Target, a DUF7264 domain-containing protein from Nocardioides kribbensis: MTTLKLGVDPGDMELILTDGADFRADIIKEEGGVDTNWPAGTSLTLSITGDAATYAWPAVIAGATASWSVDKADTALIAARSKVRLIYVNGTTDRVLFSGVVSRRG
Starting antibody Fv, with heavy (HC) and light (LC) variable chains each numbered sequentially: VH: QVQLQQPGTELVKPGASVKLSCKASGYTFLNYYMHWVKQRPGQGLEWIGHIFPAIGVTNYNEKFKRMATLTVDKSSSTAYMQLSSLTSEDSAVYYCARVLGPNNRALGYWGQGTSVTVSS VL: EIQMTQTTSSLSASLGDRVTISCRASQDIKNYLNWYQQKPDGTVKLLIYYASKLQSGVPSRFSGSGSGTDYSLTISNLEQEDIATYFCQQSLSWLQTFGGGTKLEIK

Predicted starting complex, target first:
Amino acid sequence: MTTLKLGVDPGDMELILTDGADFRADIIKEEGGVDTNWPAGTSLTLSITGDAATYAWPAVIAGATASWSVDKADTALIAARSKVRLIYVNGTTDRVLFSGVVSRRG
Amino acid sequence: QVQLQQPGTELVKPGASVKLSCKASGYTFLNYYMHWVKQRPGQGLEWIGHIFPAIGVTNYNEKFKRMATLTVDKSSSTAYMQLSSLTSEDSAVYYCARVLGPNNRALGYWGQGTSVTVSS
Amino acid sequence: EIQMTQTTSSLSASLGDRVTISCRASQDIKNYLNWYQQKPDGTVKLLIYYASKLQSGVPSRFSGSGSGTDYSLTISNLEQEDIATYFCQQSLSWLQTFGGGTKLEIK
Repeated sequence: MTTLKLGVDPGDMELILTDGADFRADIIKEEGGVDTNWPAGTSLTLSITGDAATYAWPAVIAGATASWSVDKADTALIAARSKVRLIYVNGTTDRVLFSGVVSRRG
Repeated sequence: QVQLQQPGTELVKPGASVKLSCKASGYTFLNYYMHWVKQRPGQGLEWIGHIFPAIGVTNYNEKFKRMATLTVDKSSSTAYMQLSSLTSEDSAVYYCARVLGPNNRALGYWGQGTSVTVSS
Repeated sequence: EIQMTQTTSSLSASLGDRVTISCRASQDIKNYLNWYQQKPDGTVKLLIYYASKLQSGVPSRFSGSGSGTDYSLTISNLEQEDIATYFCQQSLSWLQTFGGGTKLEIK
């Protein structure tokens, strides 16, 4: 028997946080090998679920680039192995683009 | 120009619920935490909780977790706080406030506050 | 939770004075300390963030200082419009807490 699968799995991700450091990262939107702008009105957010709280870290979007700059006070709140999702929101569209865990480095 | 509009007053009977609104304009509503703060007459400021509008993430002060519920309406750029099972201790001014920036938890912009009066 | 203490609840000063309002945290808050002004009509605005950074549009007679557990707001050359209550607040943790406030009056 064949099982029908409907839907699209999110990509896998790892969020790496270094003790005592800010978190900085960029991602670039690409379609067919070409950098393409994020649609107007796009929100990209790292959603991090800890034991006591859930944290939202929004990106700043410029053209095809989404950038994070998260202060070390905020990164210090996040435990290793916390669940993380990269969530896309635009108008009526909500998508989990990537999902994974936090890894901490000493 | 960032603006947060709140109604001026609400009169509520003990045991009832109220839903307070905070209409945002002048910025991208989805991308900034919205906070709620309580102040009883002659008292200091008390943090209730916050919501990140794009994805609905909330965190609450444990003191308020059983009576306050934070929601947003993305299409109208409006944040809401529902307060339930009200008593006279809940008579207060309730402020909404937006963080200064995505990376800054200071409360950069404040509404004028809604004065809630709970009386029989 | 991190407790914030403003031991002076009320302060009287004259126009032109230099006043200092103190704030103490129950633990090191690593300069994640903000100052707010609440006018008598209830209007609240941010004055200082990250202990010493001046918010846009705030007069330079306001300044913040301190580190660790001990912080201060200083108003030089006090003006009539500075009649207000001043609150400190820690934003190190997501569970944010405020000091009890210091009411400033002109004598």
The structures and the binding outcomes below were all computed with a model; none was measured.

### HC I55A

With HC I55A, the affinity of the binder for the target was predicted to fall sharply. Ile55, in CDR-H2, had packed against target Thr45 and Ile87. The model found no reliable placement for the mutant, so its new contacts could not be read. Alanine offers much less nonpolar surface, which may have left Ile87 poorly covered. The parent sequence was unchanged.

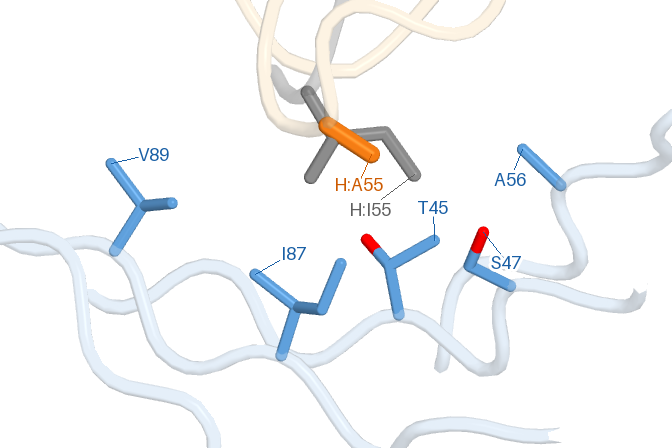
HC I55A near target Thr45, Ala56 and Ile87, with the old side chain in gray, the new one in orange and target residues in blue. Only one of the repeated predictions is pictured each time, with dashes for its possible hydrogen bonds; the text follows the consensus of the predictions, so the two can differ.

### HC Y33L with HC P102R

The variant carrying HC Y33L and HC P102R was predicted to bind the target far less tightly than the parent sequence. The side chain of Tyr33, in CDR-H1, had hydrogen-bonded to the backbone of target Ala56 and packed on that residue. Pro102, in CDR-H3, had only grazed target Pro58. No dependable pose emerged for either replacement. Leucine cannot form a side-chain hydrogen bond, which may have contributed, but the two substitutions could not be separated. Neither was kept.

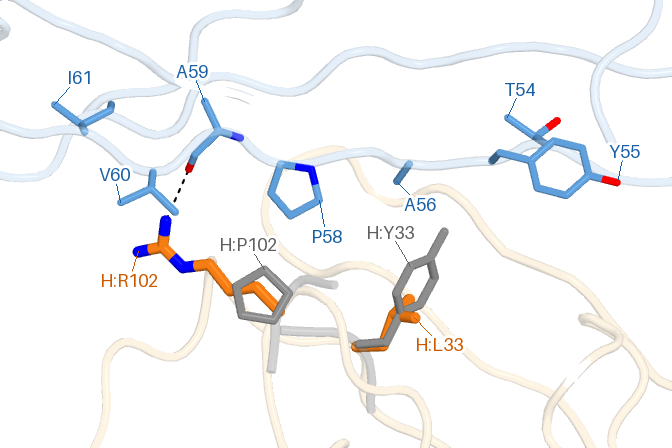
HC Y33L and HC P102R near target Ala56, Pro58 and Val60.

### LC L92Y

With LC L92Y, the overall complex was predicted to be more tightly bound. Leu92, in CDR-L3, had made only marginal contact with target Ala73 and Leu77, whereas Tyr92 packed on Ala73. On the heavy chain, Thr28 gained packing on target Gly41, Asn31 on Ser43 and Val57 on Tyr55. The larger aromatic side chain probably covered the target better at this edge. LC L92Y was carried forward into the parent sequence.

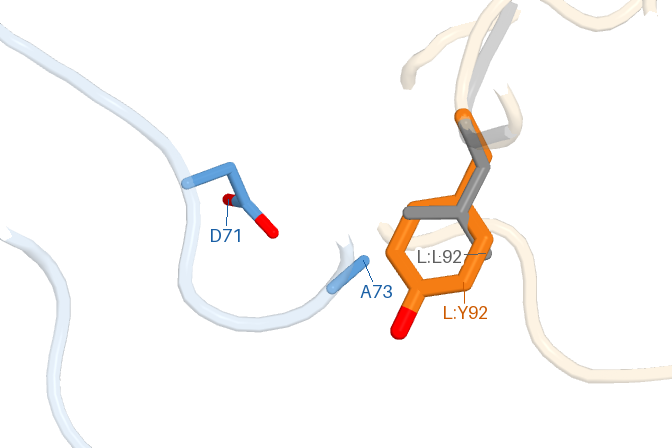
LC L92Y near target Asp71 and Ala73, with the old binder laid onto the new pose.

### HC I55W with HC P102L

Given HC I55W and HC P102L, the model expected much diminished binding. In the parent sequence, Ile55 packed on target Ile87, and Pro102 packed on target Pro58 and Val60. The mutant had no trustworthy pose, so the fate of these contacts was unknown. Tryptophan is much bulkier than isoleucine and may not have fitted, although the paired change at 102 prevented a firm assignment. The parent sequence stood.

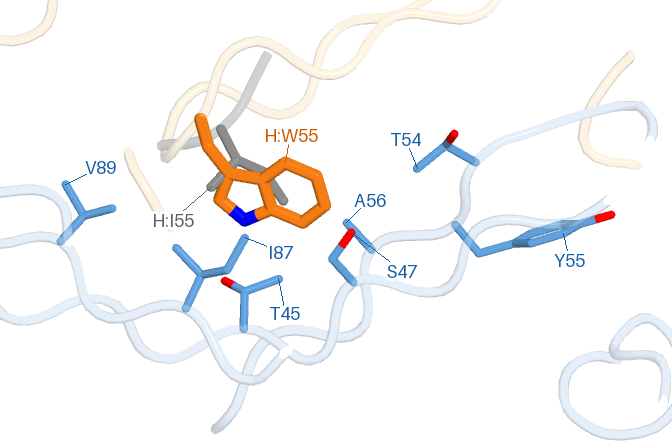
HC I55W near target Thr45, Ala56 and Ile87.

### HC L30N with LC W94F

The interaction made by the variant with HC L30N and LC W94F was predicted to lose strength against the parent sequence. Leu30, in CDR-H1, had packed on target Val89, which Asn30 only grazed, along with Ser43. LC Trp94 had lightly touched target Tyr55, Asp74 and Leu77; Phe94 made no steady contact. HC Asn59 and Asn103 gained hydrogen bonds to the backbones of Thr54 and Ser69, while Asn31 lost one to the backbone of Ala59 and Val57 lost its packing on Tyr55. Polar asparagine was plausibly a poor partner for Val89, but the pair left each share unresolved. Neither substitution was retained.

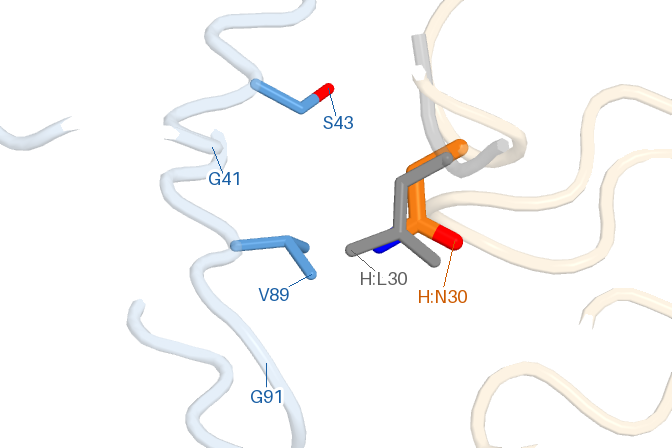
HC L30N near target Gly41, Ser43 and Val89.

### HC N31Y with HC P102M

With HC N31Y and HC P102M, the affinity of the binder for the target was predicted to fall. Asn31, in CDR-H1, had packed on target Ser43 and hydrogen-bonded to it and to the backbone of Ala59. Tyr31 kept the packing but hydrogen-bonded to the backbone of Thr42 instead. Met102 still packed on target Pro58 and Val60, as Pro102 had. Ile55 gained packing on Thr45, while Thr28 lost Gly41 and Ala54 lost Val89. These exchanges did not clearly explain the result. Both substitutions were dropped.

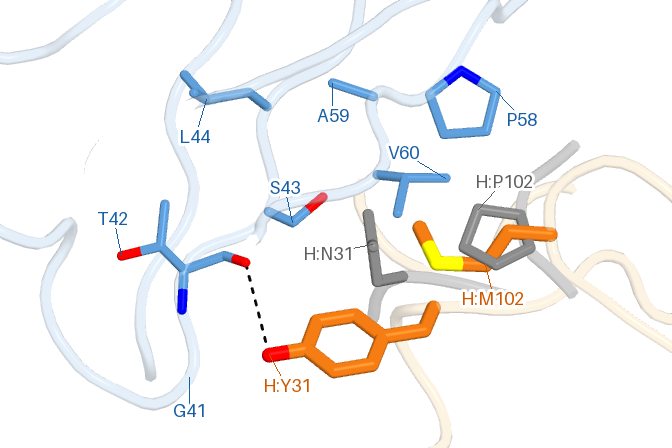
HC N31Y and HC P102M near target Thr42, Ser43, Pro58 and Val60.

### HC Y33T

The HC Y33T variant was predicted to bind the target less tightly than the parent sequence. Tyr33 had hydrogen-bonded to the backbone of target Ala56 and packed on Pro58; Thr33 had no steady contact. The pose shifted: Ile55 gained Thr45, and Asn59 gained packing on Ala53 and a hydrogen bond to the backbone of Thr54, but Thr28 lost Gly41 and Asn31 lost both its packing on and hydrogen bond to Ser43. Threonine is smaller and lacks an aromatic ring, which may explain the lost contact. Tyr33 remained.

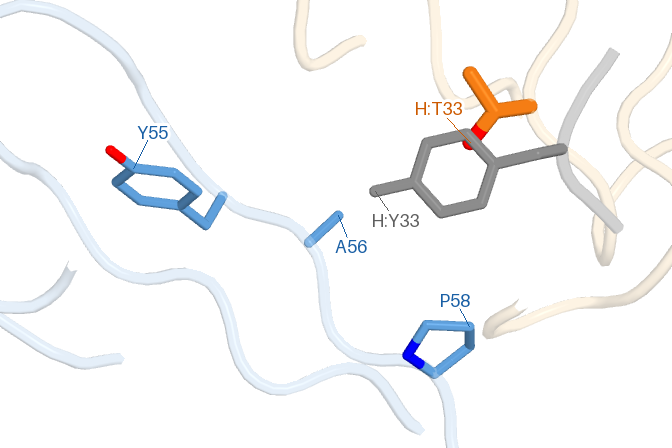
HC Y33T near target Ala56 and Pro58.

### HC L30Q

With HC L30Q, the overall complex was predicted to be more loosely bound. Leu30 had packed on target Val89, whereas Gln30 hydrogen-bonded to the backbone of Gly41. Ile55 gained packing on Thr45, and Asn59 and Asn103 gained hydrogen bonds to the backbones of Thr54 and Ser69. Against this, Thr28 lost Gly41, and Asn31 lost its packing and hydrogen bond to Ser43. The new polar contacts apparently did not repay the loss of nonpolar packing. Leu30 was retained.

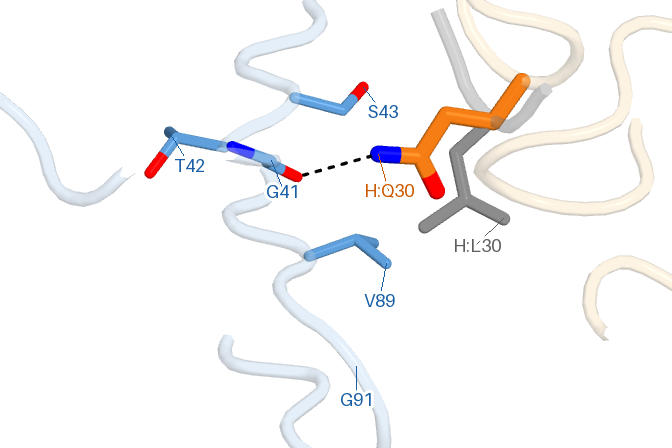
HC L30Q near target Gly41, Ser43 and Val89.

### HC Y33W

Given HC Y33W, the model expected diminished binding. Trp33 packed on target Ala56 but lost Tyr33's hydrogen bond to that residue's backbone and its packing on Pro58. Ile55 gained Thr45, and Asn59 gained packing on Ala53 and a hydrogen bond to the backbone of Thr54. Thr28 lost Gly41, and Asn31 lost its packing on Ser43 and its hydrogen bond to the backbone of Ala59. Aromatic bulk alone thus seemed an incomplete substitute for tyrosine. The parent sequence was kept.

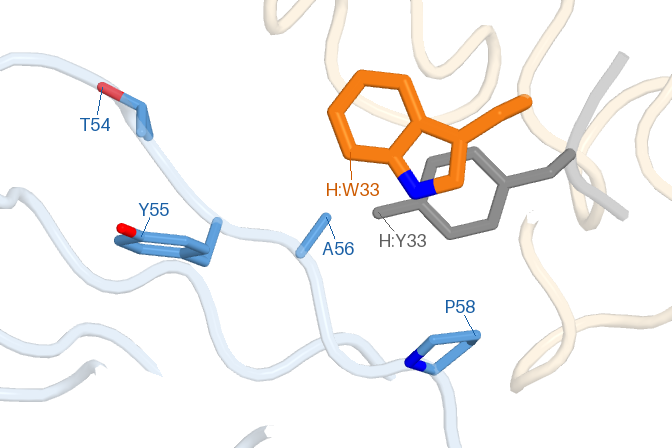
HC Y33W near target Ala56 and Pro58.

### HC P102Y with LC K30S

The interaction made by the variant with HC P102Y and LC K30S was predicted to lose much strength against the parent sequence. Tyr102 packed on target Pro58 and Val60, just as Pro102 had. LC Lys30, in CDR-L1, had sat near the like-charged target Lys72; Ser30 made no steady contact. The pose shifted, and Thr28 lost Gly41 while Asn31 lost its packing on Ser43 and its hydrogen bond to the backbone of Ala59. Removing a like charge would not be expected to hurt, so the bulk of Tyr102 was the likelier problem, though this pair could not prove it. Neither substitution was carried forward.

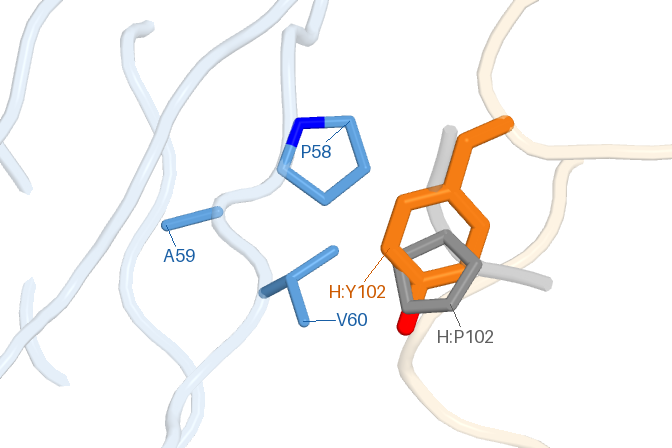
HC P102Y near target Pro58, Ala59 and Val60.

### HC A54F

With HC A54F, the affinity of the binder for the target was predicted to fall sharply. Ala54, in CDR-H2, had packed on target Val89. The model could not place the mutant with confidence, so no replacement contact could be described. Phenylalanine is far larger than alanine and may have been too big for this site. Ala54 stayed.

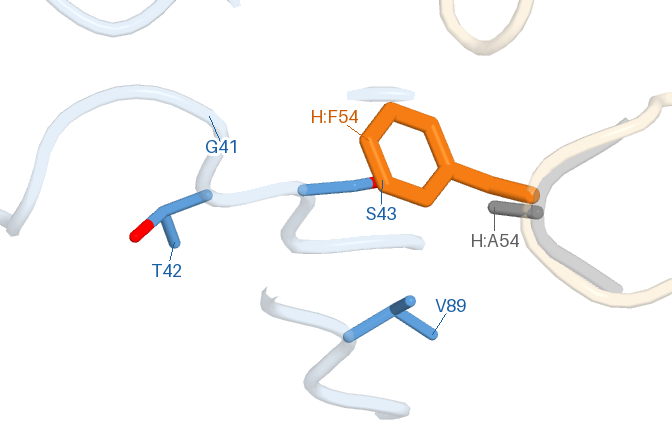
HC A54F near target Ser43 and Val89.

### HC L30F with HC Y33W

The variant combining HC L30F and HC Y33W was predicted to bind the target about as tightly as the parent sequence. Phe30 exchanged Leu30's packing on target Val89 for packing on Gly41, Thr42 and Ser43. Trp33 packed on Ala56, again without the hydrogen bond to its backbone or the packing on Pro58. The pose shifted; Ile55 gained Thr45 and Asn59 gained Ala53 and the backbone of Thr54, while Thr28 lost Gly41 and Asn31 lost Ser43. Since Y33W alone had fared worse, Phe30's added aromatic contact may have compensated. The pair was not adopted.

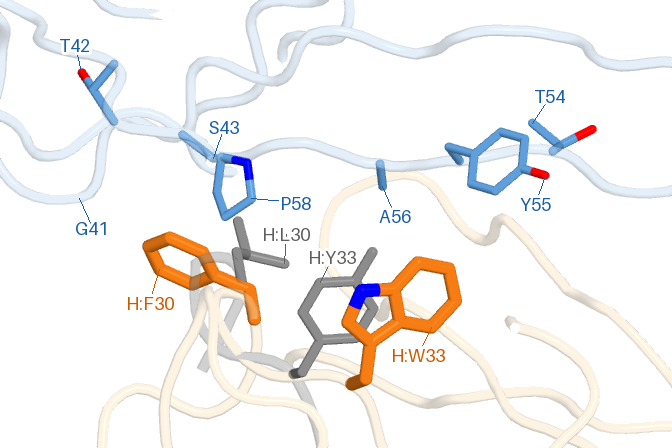
HC L30F and HC Y33W near target Gly41, Thr42, Ser43 and Ala56.

### HC N103Q

With HC N103Q, the overall complex was predicted to be more tightly bound. Asn103, in CDR-H3, had packed on target Val60. Gln103 kept that packing, and its side chain also hydrogen-bonded to the backbones of Pro58 and Ser67. Ile55 gained Thr45, and Asn59 gained packing on Tyr55 and a hydrogen bond to the backbone of Thr54; Asn31 lost its hydrogen bonds to Ser43 and the backbone of Ala59. Glutamine's longer side chain, with the same amide group, probably reached more partners. HC N103Q joined LC L92Y in the parent sequence.

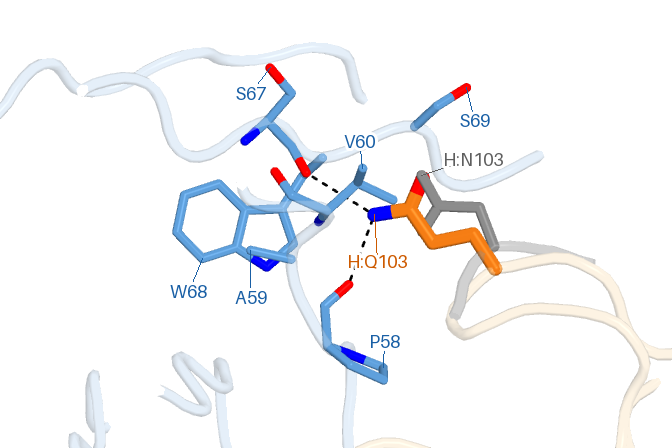
HC N103Q near target Pro58, Val60 and Ser67.

### HC N31Y with HC Y33D

Given HC N31Y and HC Y33D, the model expected much diminished binding. Asn31 now only grazed target Thr42 and Ser43; Tyr31 packed on both and hydrogen-bonded to the backbone of Thr42. Asp33, however, had no steady contact, where Tyr33 had hydrogen-bonded to the backbone of Ala56 and packed on Pro58. Ile55 lost Ala56, and Val57 and Asn59 lost Tyr55. A small, charged aspartate was probably ill suited to a site that had held an aromatic ring, but the pair did not isolate its effect. The parent sequence was unchanged.

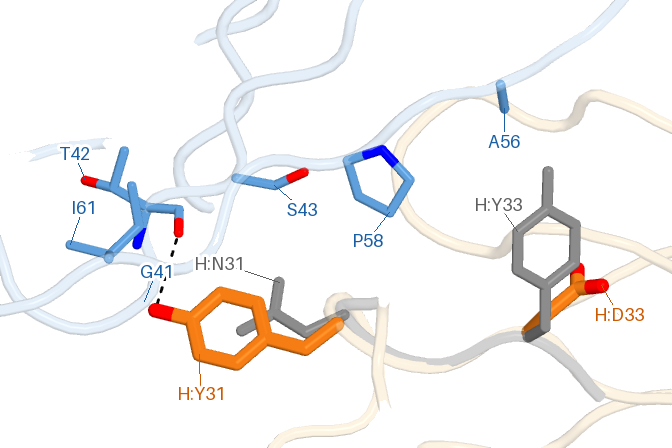
HC N31Y and HC Y33D near target Thr42, Ser43, Ala56 and Pro58.

### HC P102Y

The interaction made by the HC P102Y variant was predicted to lose much strength against the parent sequence. Pro102 had only grazed target Pro58, Ala59 and Val60, whereas Tyr102 packed on all three. Asn31 gained a hydrogen bond to Ser43, Tyr33 gained Ala56 and Asn59 gained Ala53, but Tyr33 lost Pro58, Ala54 lost Val89 and Ile55 lost Ala56. Local contact therefore did not explain the decline; the bulkier side chain may have disturbed neighboring packing. Pro102 remained.

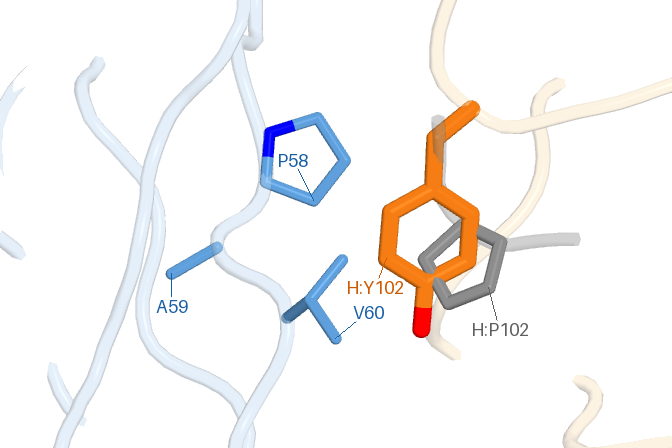
HC P102Y near target Pro58, Ala59 and Val60.

### LC Y32A

With LC Y32A, the affinity of the binder for the target was predicted to stay about where it was. Tyr32, in CDR-L1, had packed on and hydrogen-bonded to target Asp71, whereas Ala32 had no steady contact. The backbone of LC Trp94 gained a hydrogen bond to Asp74, which may have offset part of the loss. The substitution was not carried forward.

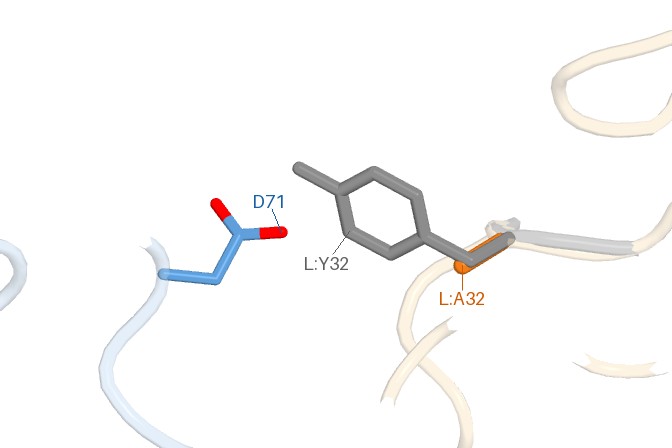
LC Y32A near target Asp71.

### HC N31F with HC G108A

The variant with HC N31F and HC G108A was predicted to bind the target more tightly than the parent sequence. Asn31 had only grazed target Thr42 and Ser43, while Phe31 packed on both and on Gly41. Position 108, in CDR-H3, had no steady target contact before or after. On the light chain, Tyr92 gained packing on Asp71, and Trp94 gained packing on Leu77 and a backbone hydrogen bond to Asp74. Phe31's larger aromatic surface was a plausible source of improvement, but no variant separated it from G108A. Both substitutions entered the parent sequence.

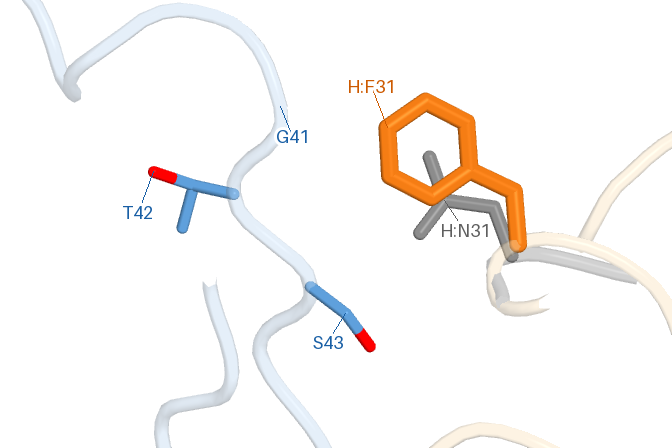
HC N31F near target Gly41, Thr42 and Ser43.

### HC F31N with HC Q103H

With HC F31N and HC Q103H, the overall complex was predicted to be much more loosely bound. Asn31, the original residue, merely grazed target Thr42, Ser43 and Pro58, losing Phe31's packing. His103 hydrogen-bonded to the backbones of Pro58 and Ser69 and packed on Trp68 and Ser69, but gave up Gln103's contacts with Ser67 and Val60. Pro102 gained Val60, Tyr33 lost Pro58, Asn59 lost Tyr55, and LC Lys30 no longer sat near Lys72. Lost aromatic packing at 31 may have contributed, though the pair left the shares unresolved. Neither substitution was kept.

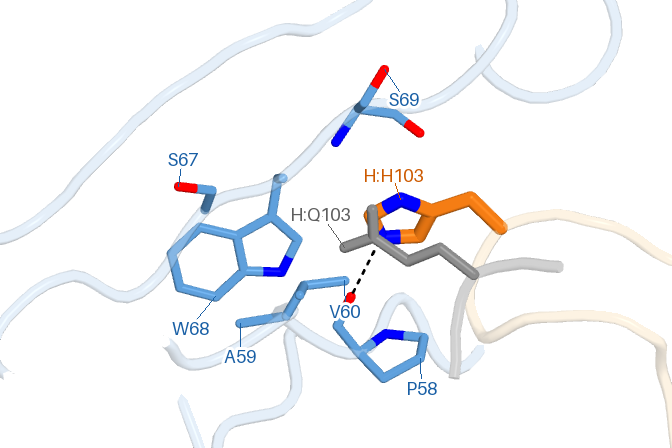
HC Q103H near target Pro58, Val60, Ser67 and Trp68.

### Final sequence

The best design overall was the parent sequence carrying LC L92Y, HC N103Q, HC N31F and HC G108A, predicted to bind far more tightly than the starting Fv.
Final design: VH: QVQLQQPGTELVKPGASVKLSCKASGYTFLFYYMHWVKQRPGQGLEWIGHIFPAIGVTNYNEKFKRMATLTVDKSSSTAYMQLSSLTSEDSAVYYCARVLGPQNRALAYWGQGTSVTVSS VL: EIQMTQTTSSLSASLGDRVTISCRASQDIKNYLNWYQQKPDGTVKLLIYYASKLQSGVPSRFSGSGSGTDYSLTISNLEQEDIATYFCQQSYSWLQTFGGGTKLEIK

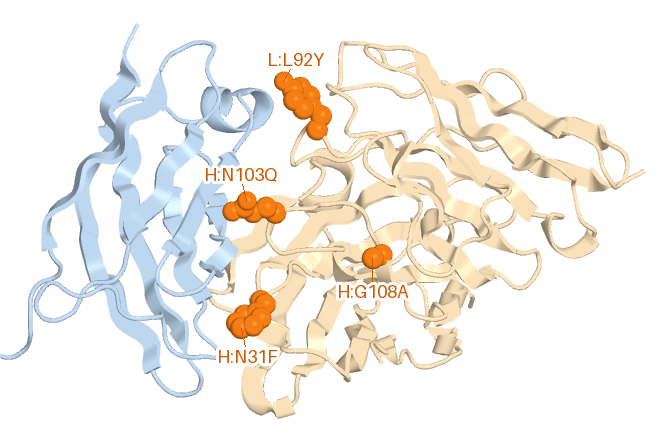
The whole final complex, with the target in pale blue, the binder in pale orange and the changed side chains as orange spheres.

### What this target favored in a binder

The predictions favored a mostly nonpolar heavy-chain surface supported by well-placed polar groups. At HC 55, isoleucine suited Thr45, Ala56 and Ile87: alanine was much worse, as was tryptophan in a pair. HC 54 favored a small residue beside Val89, and phenylalanine should be avoided there. HC 33 favored tyrosine, which combined packing on Pro58 with a hydrogen bond to the backbone of Ala56; tryptophan was tolerated only alongside L30F.

HC 30 favored a nonpolar side chain over glutamine, and probably over asparagine. At HC 31, phenylalanine looked promising against Gly41, Thr42 and Ser43, although it was tested for gain only with G108A. HC 102 was best left as proline, since tyrosine alone was much worse even with more local contact. HC 103 favored glutamine, whose side chain could reach the backbones of Pro58 and Ser67.

On the light chain, position 92 favored tyrosine against Asp71 and Ala73, while position 32 tolerated alanine. Trp94 was best kept, though its replacement was tested only in a pair. The salt bridges from HC Lys74 to Asp94 and from HC Arg105 to Asp74 were never tested, but their opposite charges argued for keeping them. LC Lys30 lay near the like-charged Lys72, and whether replacing it would help remained open.